# Minibinder variants against a DUF433 domain-containing protein

The target is a DUF433 domain-containing protein from Actinomycetes.

Target sequence: MTAAAIEPEPVPLTRDAAGRLVVIGTRVPLDTLVAAFERGDSPEAIHESYPTVSLGDIYAIFTYCVRHRDDVNAYLAGRAEERGAQRAEIETRFPPDGLRAKLLARPDA

Starting binder sequence: MKLTDEEVKYLLIQAEPEGDISVFSLEELQEAIEKAWDAYKKGPEAYEEALERLKEEYPDGGKELVEAVRKVIALLQ

The predicted pose of the binder on its target:
Amino acid sequence: MTAAAIEPEPVPLTRDAAGRLVVIGTRVPLDTLVAAFERGDSPEAIHESYPTVSLGDIYAIFTYCVRHRDDVNAYLAGRAEERGAQRAEIETRFPPDGLRAKLLARPDA
Amino acid sequence: MKLTDEEVKYLLIQAEPEGDISVFSLEELQEAIEKAWDAYKKGPEAYEEALERLKEEYPDGGKELVEAVRKVIALLQ
């Protein structure tokens, strides 16, 4: 009787059409899972919020992030830089109180 | 109400939702906000029903979507 083979498994990440890393078979991005772990959310709480990502995949992805920390950090830093640039541009176009008044003045508000 | 892409981005930035909504496209966020606002104008029962439908429609991140939409609507009140 032979023991069951333990085979390596690929990390369950792929790139979407926009080049963003997402969990295979889902639309959930790597950014989302890493942020949840950094907030201290349990794997079970993450699975409850994102049920299309299996609990096993959540653990596999965090193992991958630990093992490939520099690459994952570089990827996430690039993503954060892109978001920060977009946020800064939007904030210069829409001062805090001006947009509410503009929207509510519209005929279909 | 019909929101532009930049208006949706601005409202979400100002709302500062605590949950992660990056799973949603801008089009999905726009539609959710517009549906919730239209329901909000009809009354509190219509509003809560619209939010429950949003949560049911999006199994991934639906709770976070509803939280973000509530905060946006609060900015418009």

All structures and affinity changes described here are computational predictions, not measurements.

1. V23D+W37M is expected to reduce affinity sharply relative to the starting design. Binder V23 lies in a loop against target V28 and P29, with a backbone hydrogen bond to target R27, while W37 in binder helix 2 rests on target L104. The variant cannot be placed reliably on the target. Both edits may weaken nonpolar packing, but their effects cannot be separated.

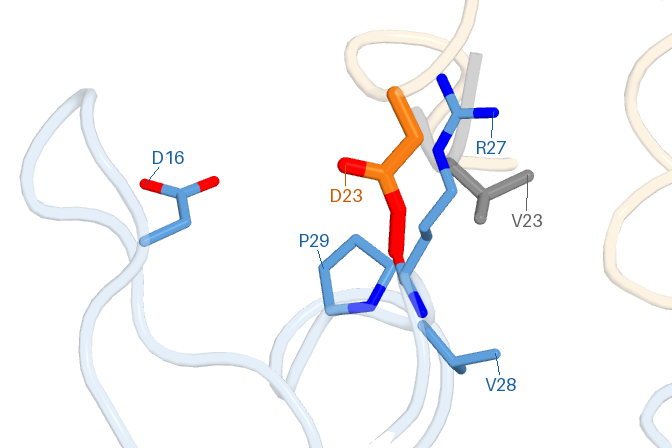
V23D near target D16, R27, V28 and P29, with the old side chain in gray, the new one in orange and target residues in blue. Only one of the repeated predictions is pictured each time, with dashes for its possible hydrogen bonds; only those that persist from model to model count as bonds in the text.

2. E6M+V23E is predicted to be neutral, and the starting design is retained. In binder helix 1, M6 keeps the packing on target I90 and F94 but loses contact with target R93, including a salt bridge. Binder E23 preserves the backbone bond to target R27 and still meets P29, though not V28. Position 23 thus appears able to accept a negative charge.

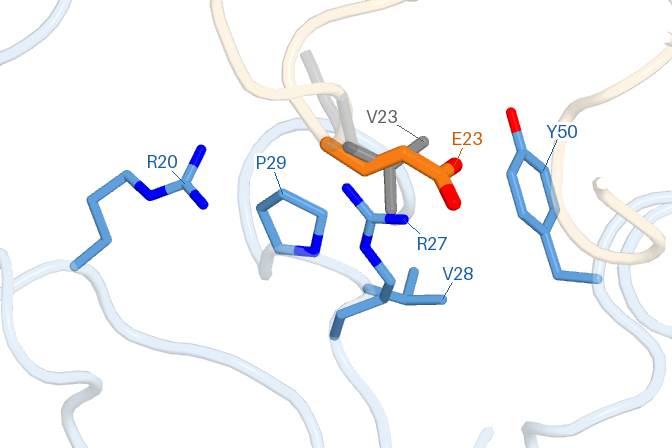
V23E with target R20, R27, V28, P29 and Y50.

3. With D20L+D60Y, predicted affinity decreases greatly. Both aspartates occupy binder loops: D20 hydrogen-bonds to target T32, and D60 bonds to the backbone and side chain of target T52 while lying against V28 and Y50. No dependable binding mode emerges for the variant. The larger, uncharged replacements probably cannot reproduce the bonds these short carboxylates make to the threonines.

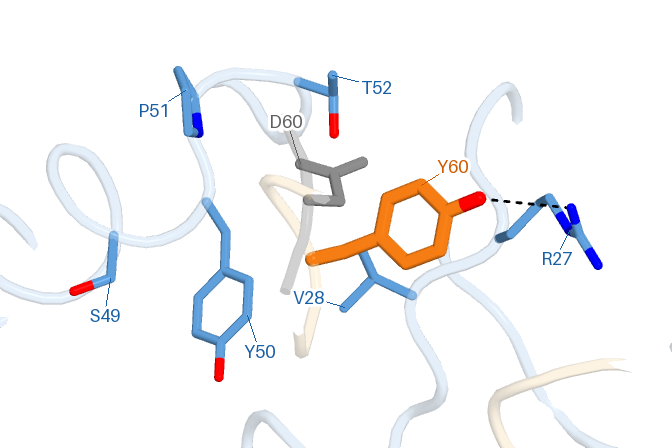
D60Y beside target V28 and the S49–T52 segment.

4. V23I+I33V leaves predicted affinity essentially unchanged and is not kept. Binder I23 retains the valine's contacts and adds packing on target R27, while position 33 in binder helix 2 has no persistent target contact with either side chain. Elsewhere, binder E6 stops packing on target R93. The extra bulk at position 23 seems to fit without clear benefit.

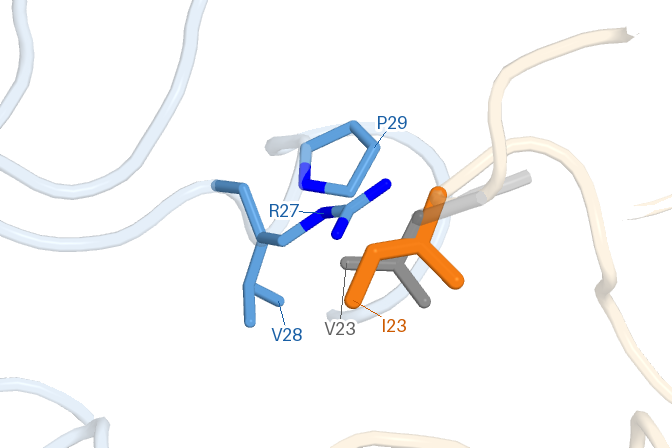
V23I alongside target R27, V28 and P29.

5. E7D+I13F is predicted to be deleterious. In binder helix 1, E7 forms a salt bridge with target R106 and lies against F94 and L103, while I13 contacts target R87, I90 and E91. The new contacts are uncertain because the variant has no reliable placement. Aspartate may be too short for the salt bridge, or phenylalanine too bulky against the target helix.

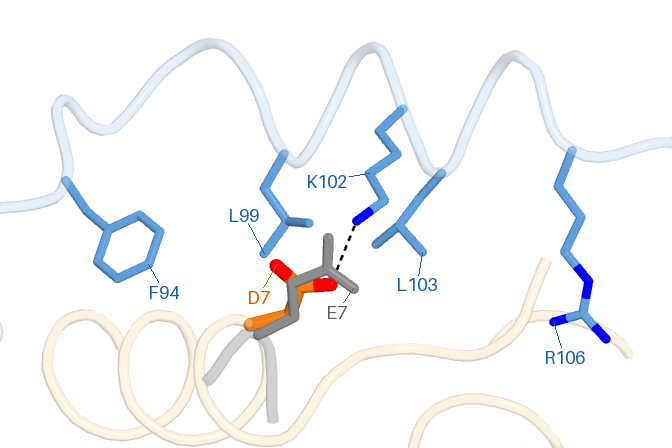
E7D with target F94, L99, K102, L103 and R106.

6. Predicted affinity also decreases with I13Q+E28W. The edits replace the binder isoleucine that meets target R87, I90 and E91, and remove the helix 2 glutamate that pairs with target R27. The resulting complex is too uncertain to inspect. Tryptophan cannot form that salt bridge, which is a plausible cost, although the glutamine may contribute too.

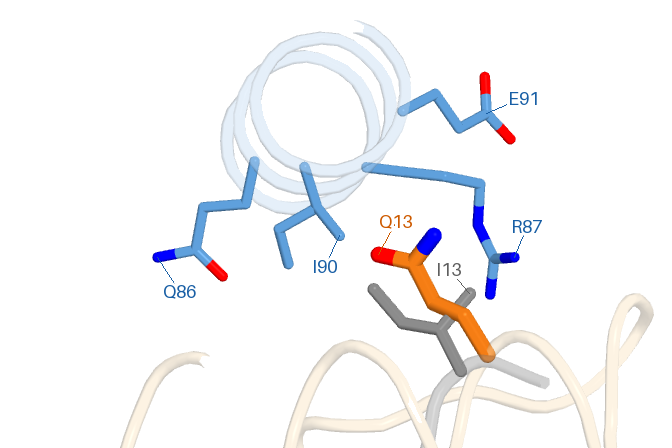
I13Q facing target Q86, R87, I90 and E91.

7. K41Q+L75I is expected to have little effect on affinity and is not carried forward. K41 in binder helix 2 touches target A109 and hydrogen-bonds to its backbone. Q41 makes no lasting contact, and binder M1 also loses its packing on A109. Position 75 in binder helix 4 only grazes target R100 before and after. The contacts with A109 therefore appear dispensable.

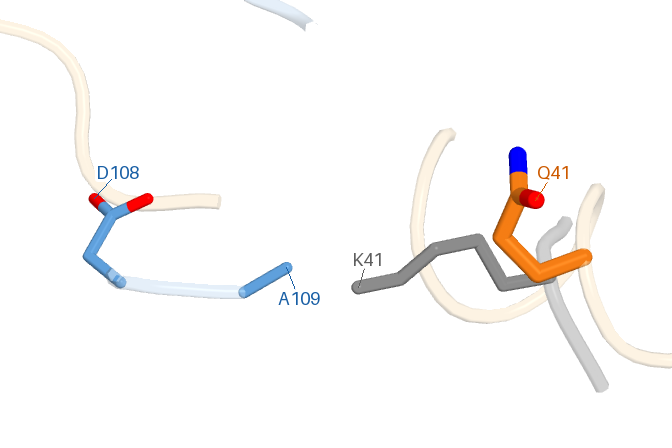
K41Q near target D108 and A109.

8. I13D+K41L is expected to reduce affinity. The variant has no well-defined bound arrangement. Aspartate would put a charge where binder I13 packs beside target I90 and the acidic E91, which may be unfavorable. Since design 7 tolerates losing the contacts of binder K41, position 13 is the likelier cause, but a cost from the leucine is not excluded.

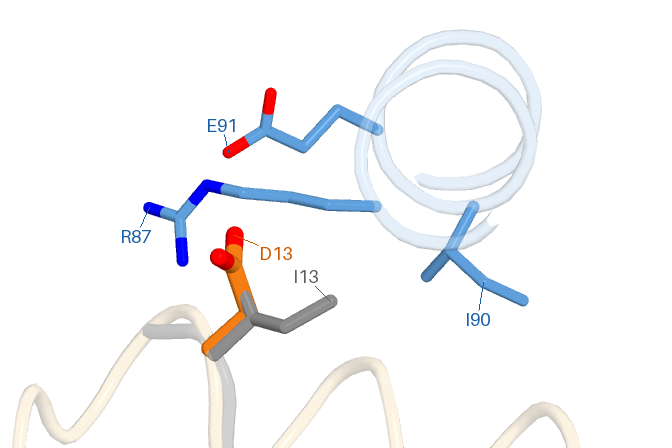
I13D superimposed on the earlier design's pose, with target R87, I90 and E91.

9. Y10S+D60M is predicted to be strongly deleterious. Y10 in binder helix 1 covers target I90, F94 and L99 and hydrogen-bonds to the backbone of P95 and P96. With no trustworthy structure for the variant, the explanation is an inference: serine is too small to cover this hydrophobic patch, and methionine cannot replace the bonds from binder D60 to target T52.

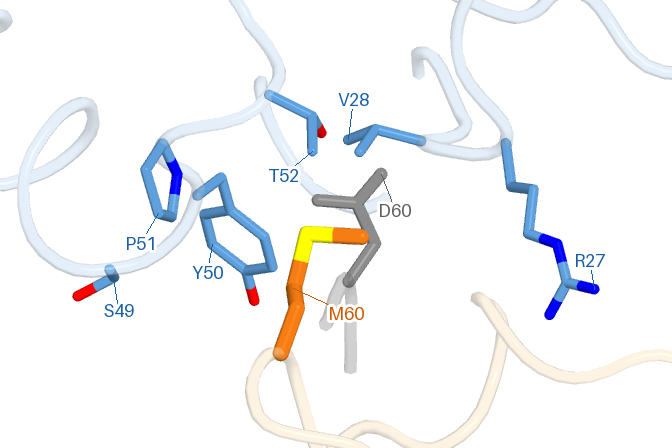
D60M among target V28, S49, Y50, P51 and T52.

10. For L11K+E28T, predicted affinity decreases, so the starting design remains the best design so far. L11 in binder helix 1 sits against target L99 and L103, a nonpolar surface that probably suits lysine poorly. Threonine also removes the charge with which binder E28 pairs with target R27. Either edit could be responsible, and the new contacts cannot be assigned with confidence.

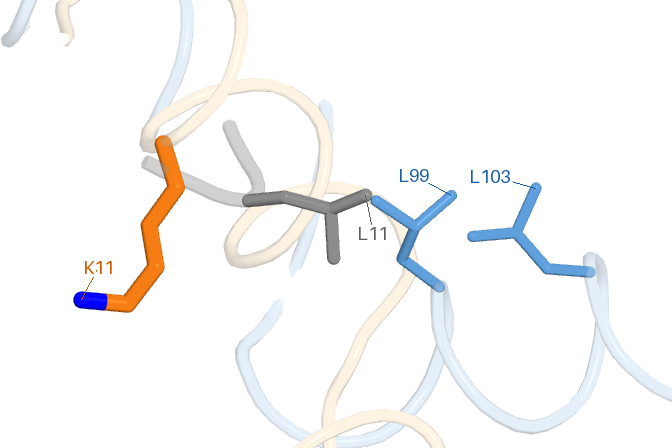
L11K overlaid on the earlier design's pose, next to target L99 and L103.

11. K9Q+Y10L is expected to enhance affinity, giving a new best design so far. In binder helix 1, Q9 replaces packing on target Q86 with a hydrogen bond and stays against I90. Binder L10 keeps target I90 and F94 but gives up the tyrosine's contacts with P95, P96 and L99. Binder E6 also loses its contacts with target I90 and R93, including the salt bridge. The new hydrogen bond or a better fit of leucine may outweigh these losses, but the contacts alone do not explain the gain.

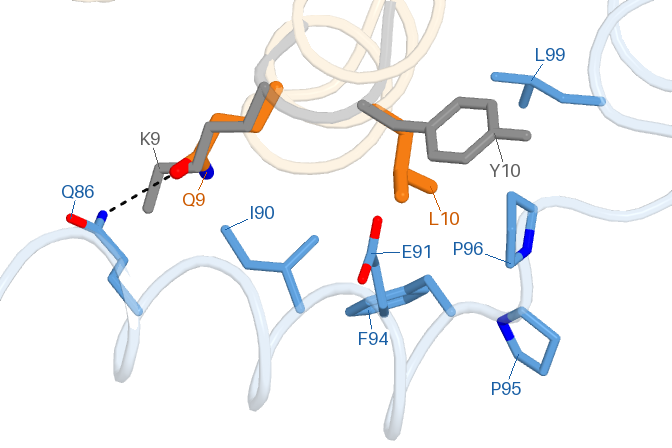
K9Q+Y10L with target Q86, I90, F94, P95, P96 and L99.

12. Adding E6R+E7R causes a large decrease in predicted affinity. In the best design so far, binder E6 rests on target F94, and binder E7 contacts target L103 and forms a salt bridge with R106. The variant's position on the target is unresolved. Reversing both charges probably turns attraction to R106 into repulsion and may also be unfavorable near target R93.

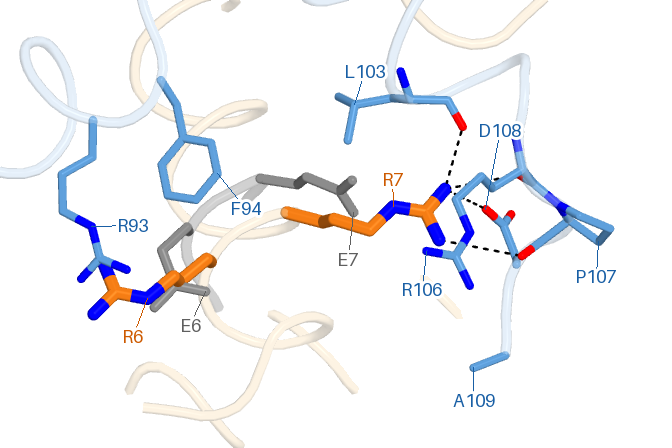
E6R+E7R near target R93, F94, L103 and R106.

13. S25T+K55E is predicted to be beneficial, and both edits are carried forward. Binder loop residue 25 only brushes target R27 as either serine or threonine, and residue 55 in binder helix 3 makes no consistent target contact in either form. Direct contacts do not account for the result; an effect on loop shape or overall charge is possible.

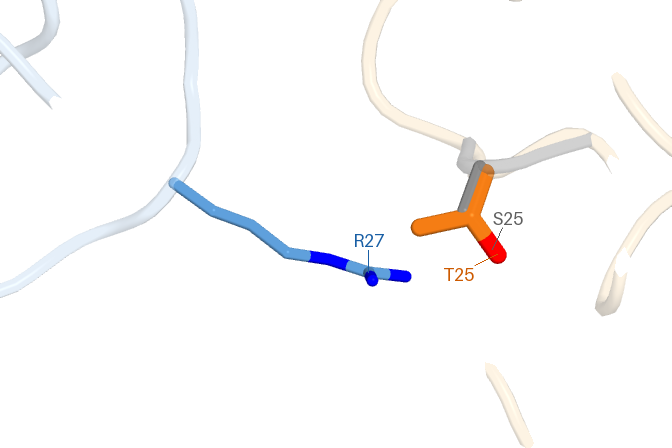
S25T beside target R27.

14. With I13N+E64N, predicted affinity increases, and this becomes the best design so far. Binder I13 packs only on target R87 in the preceding design. N13 keeps that contact and adds a backbone hydrogen bond to R87 and a hydrogen bond to target E91. In binder helix 4, E64 scarcely reaches target S49 and Y50, whereas N64 hydrogen-bonds to Y50. Binder L10 also gains packing on target E91, and binder E16 a salt bridge with target R87. Short, neutral amides may suit both sites, though neither edit is tested alone.

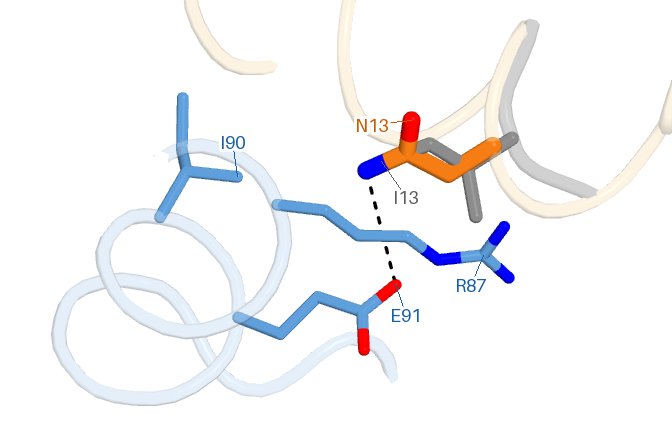
I13N with target R87, I90 and E91.

15. K2E+D60Y is expected to reduce affinity substantially. Near the binder's N terminus, E2 keeps the backbone bond to target R106 but loses the one to D108. Binder Y60 only skims target S49, Y50 and P51, forfeiting the aspartate's packing and its bonds to T52. Binder P59 and G61 lose their contacts with target P51 and S49, respectively, and binder M1 leaves target A109. Disruption of the loop around position 60 is the likelier cause, consistent with designs 3 and 9.

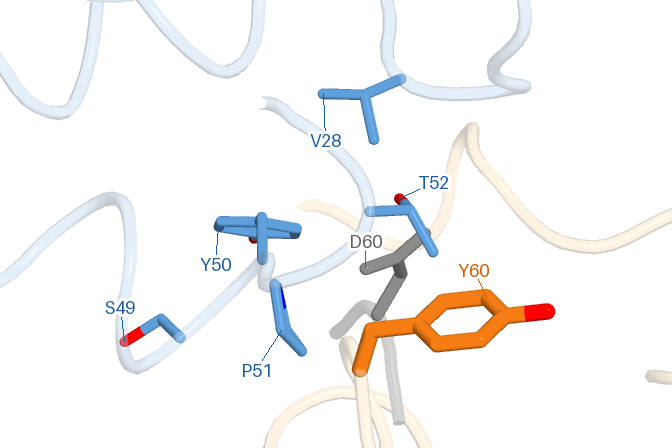
D60Y with target V28, S49, Y50, P51 and T52.

16. L11E+N13E is predicted to be highly deleterious and is not retained. No reliable complex is obtained. Binder E11 would press a charge against target L99 and L103, where leucine provides hydrophobic packing. Binder E13 would replace an amide that hydrogen-bonds to target E91 with a carboxylate likely to repel it.

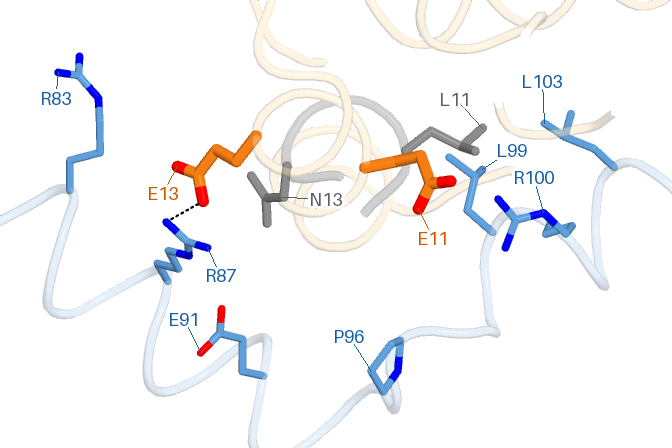
L11E+N13E near target R87, E91, L99 and L103.

The best design overall is design 14, which carries K9Q+Y10L+I13N+S25T+K55E+E64N. Its predicted affinity is far higher than that of the starting design, and its interface is modelled with confidence.

Final binder sequence: MKLTDEEVQLLLNQAEPEGDISVFTLEELQEAIEKAWDAYKKGPEAYEEALERLEEEYPDGGKNLVEAVRKVIALLQ

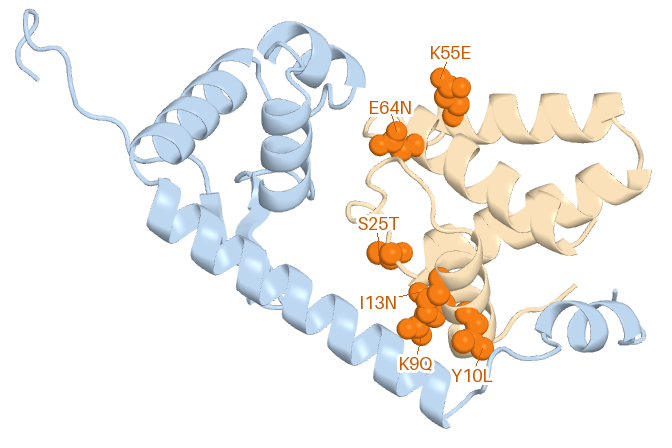
The final complex, with the target in pale blue, the binder in pale orange and side chains that differ from the start as orange spheres.

Against this target, the predictions favor a binder whose first helix covers the hydrophobic surface of target I90, F94, L99 and L103. That helix is best served by leucines at positions 10 and 11, glutamate at 7 to pair with target R106, glutamine at 9, and asparagine at 13 to bond with target R87 and E91. They also favor short hydrogen-bonding side chains elsewhere, most clearly binder D60 at target T52, along with binder D20 at target T32 and binder N64 at target Y50. Binder E16 and E28 supply acidic partners for target R87 and R27. Because the edits come in pairs, these individual preferences remain inferences.

The predictions tolerate valine, isoleucine or glutamate at binder position 23, and the loss of contacts with target R93 or A109. They disfavor designs that replace binder D60 with a large uncharged residue, put either charge at position 11, shorten or reverse the charge of E7, remove E28, or place an acid, glutamine or phenylalanine at position 13.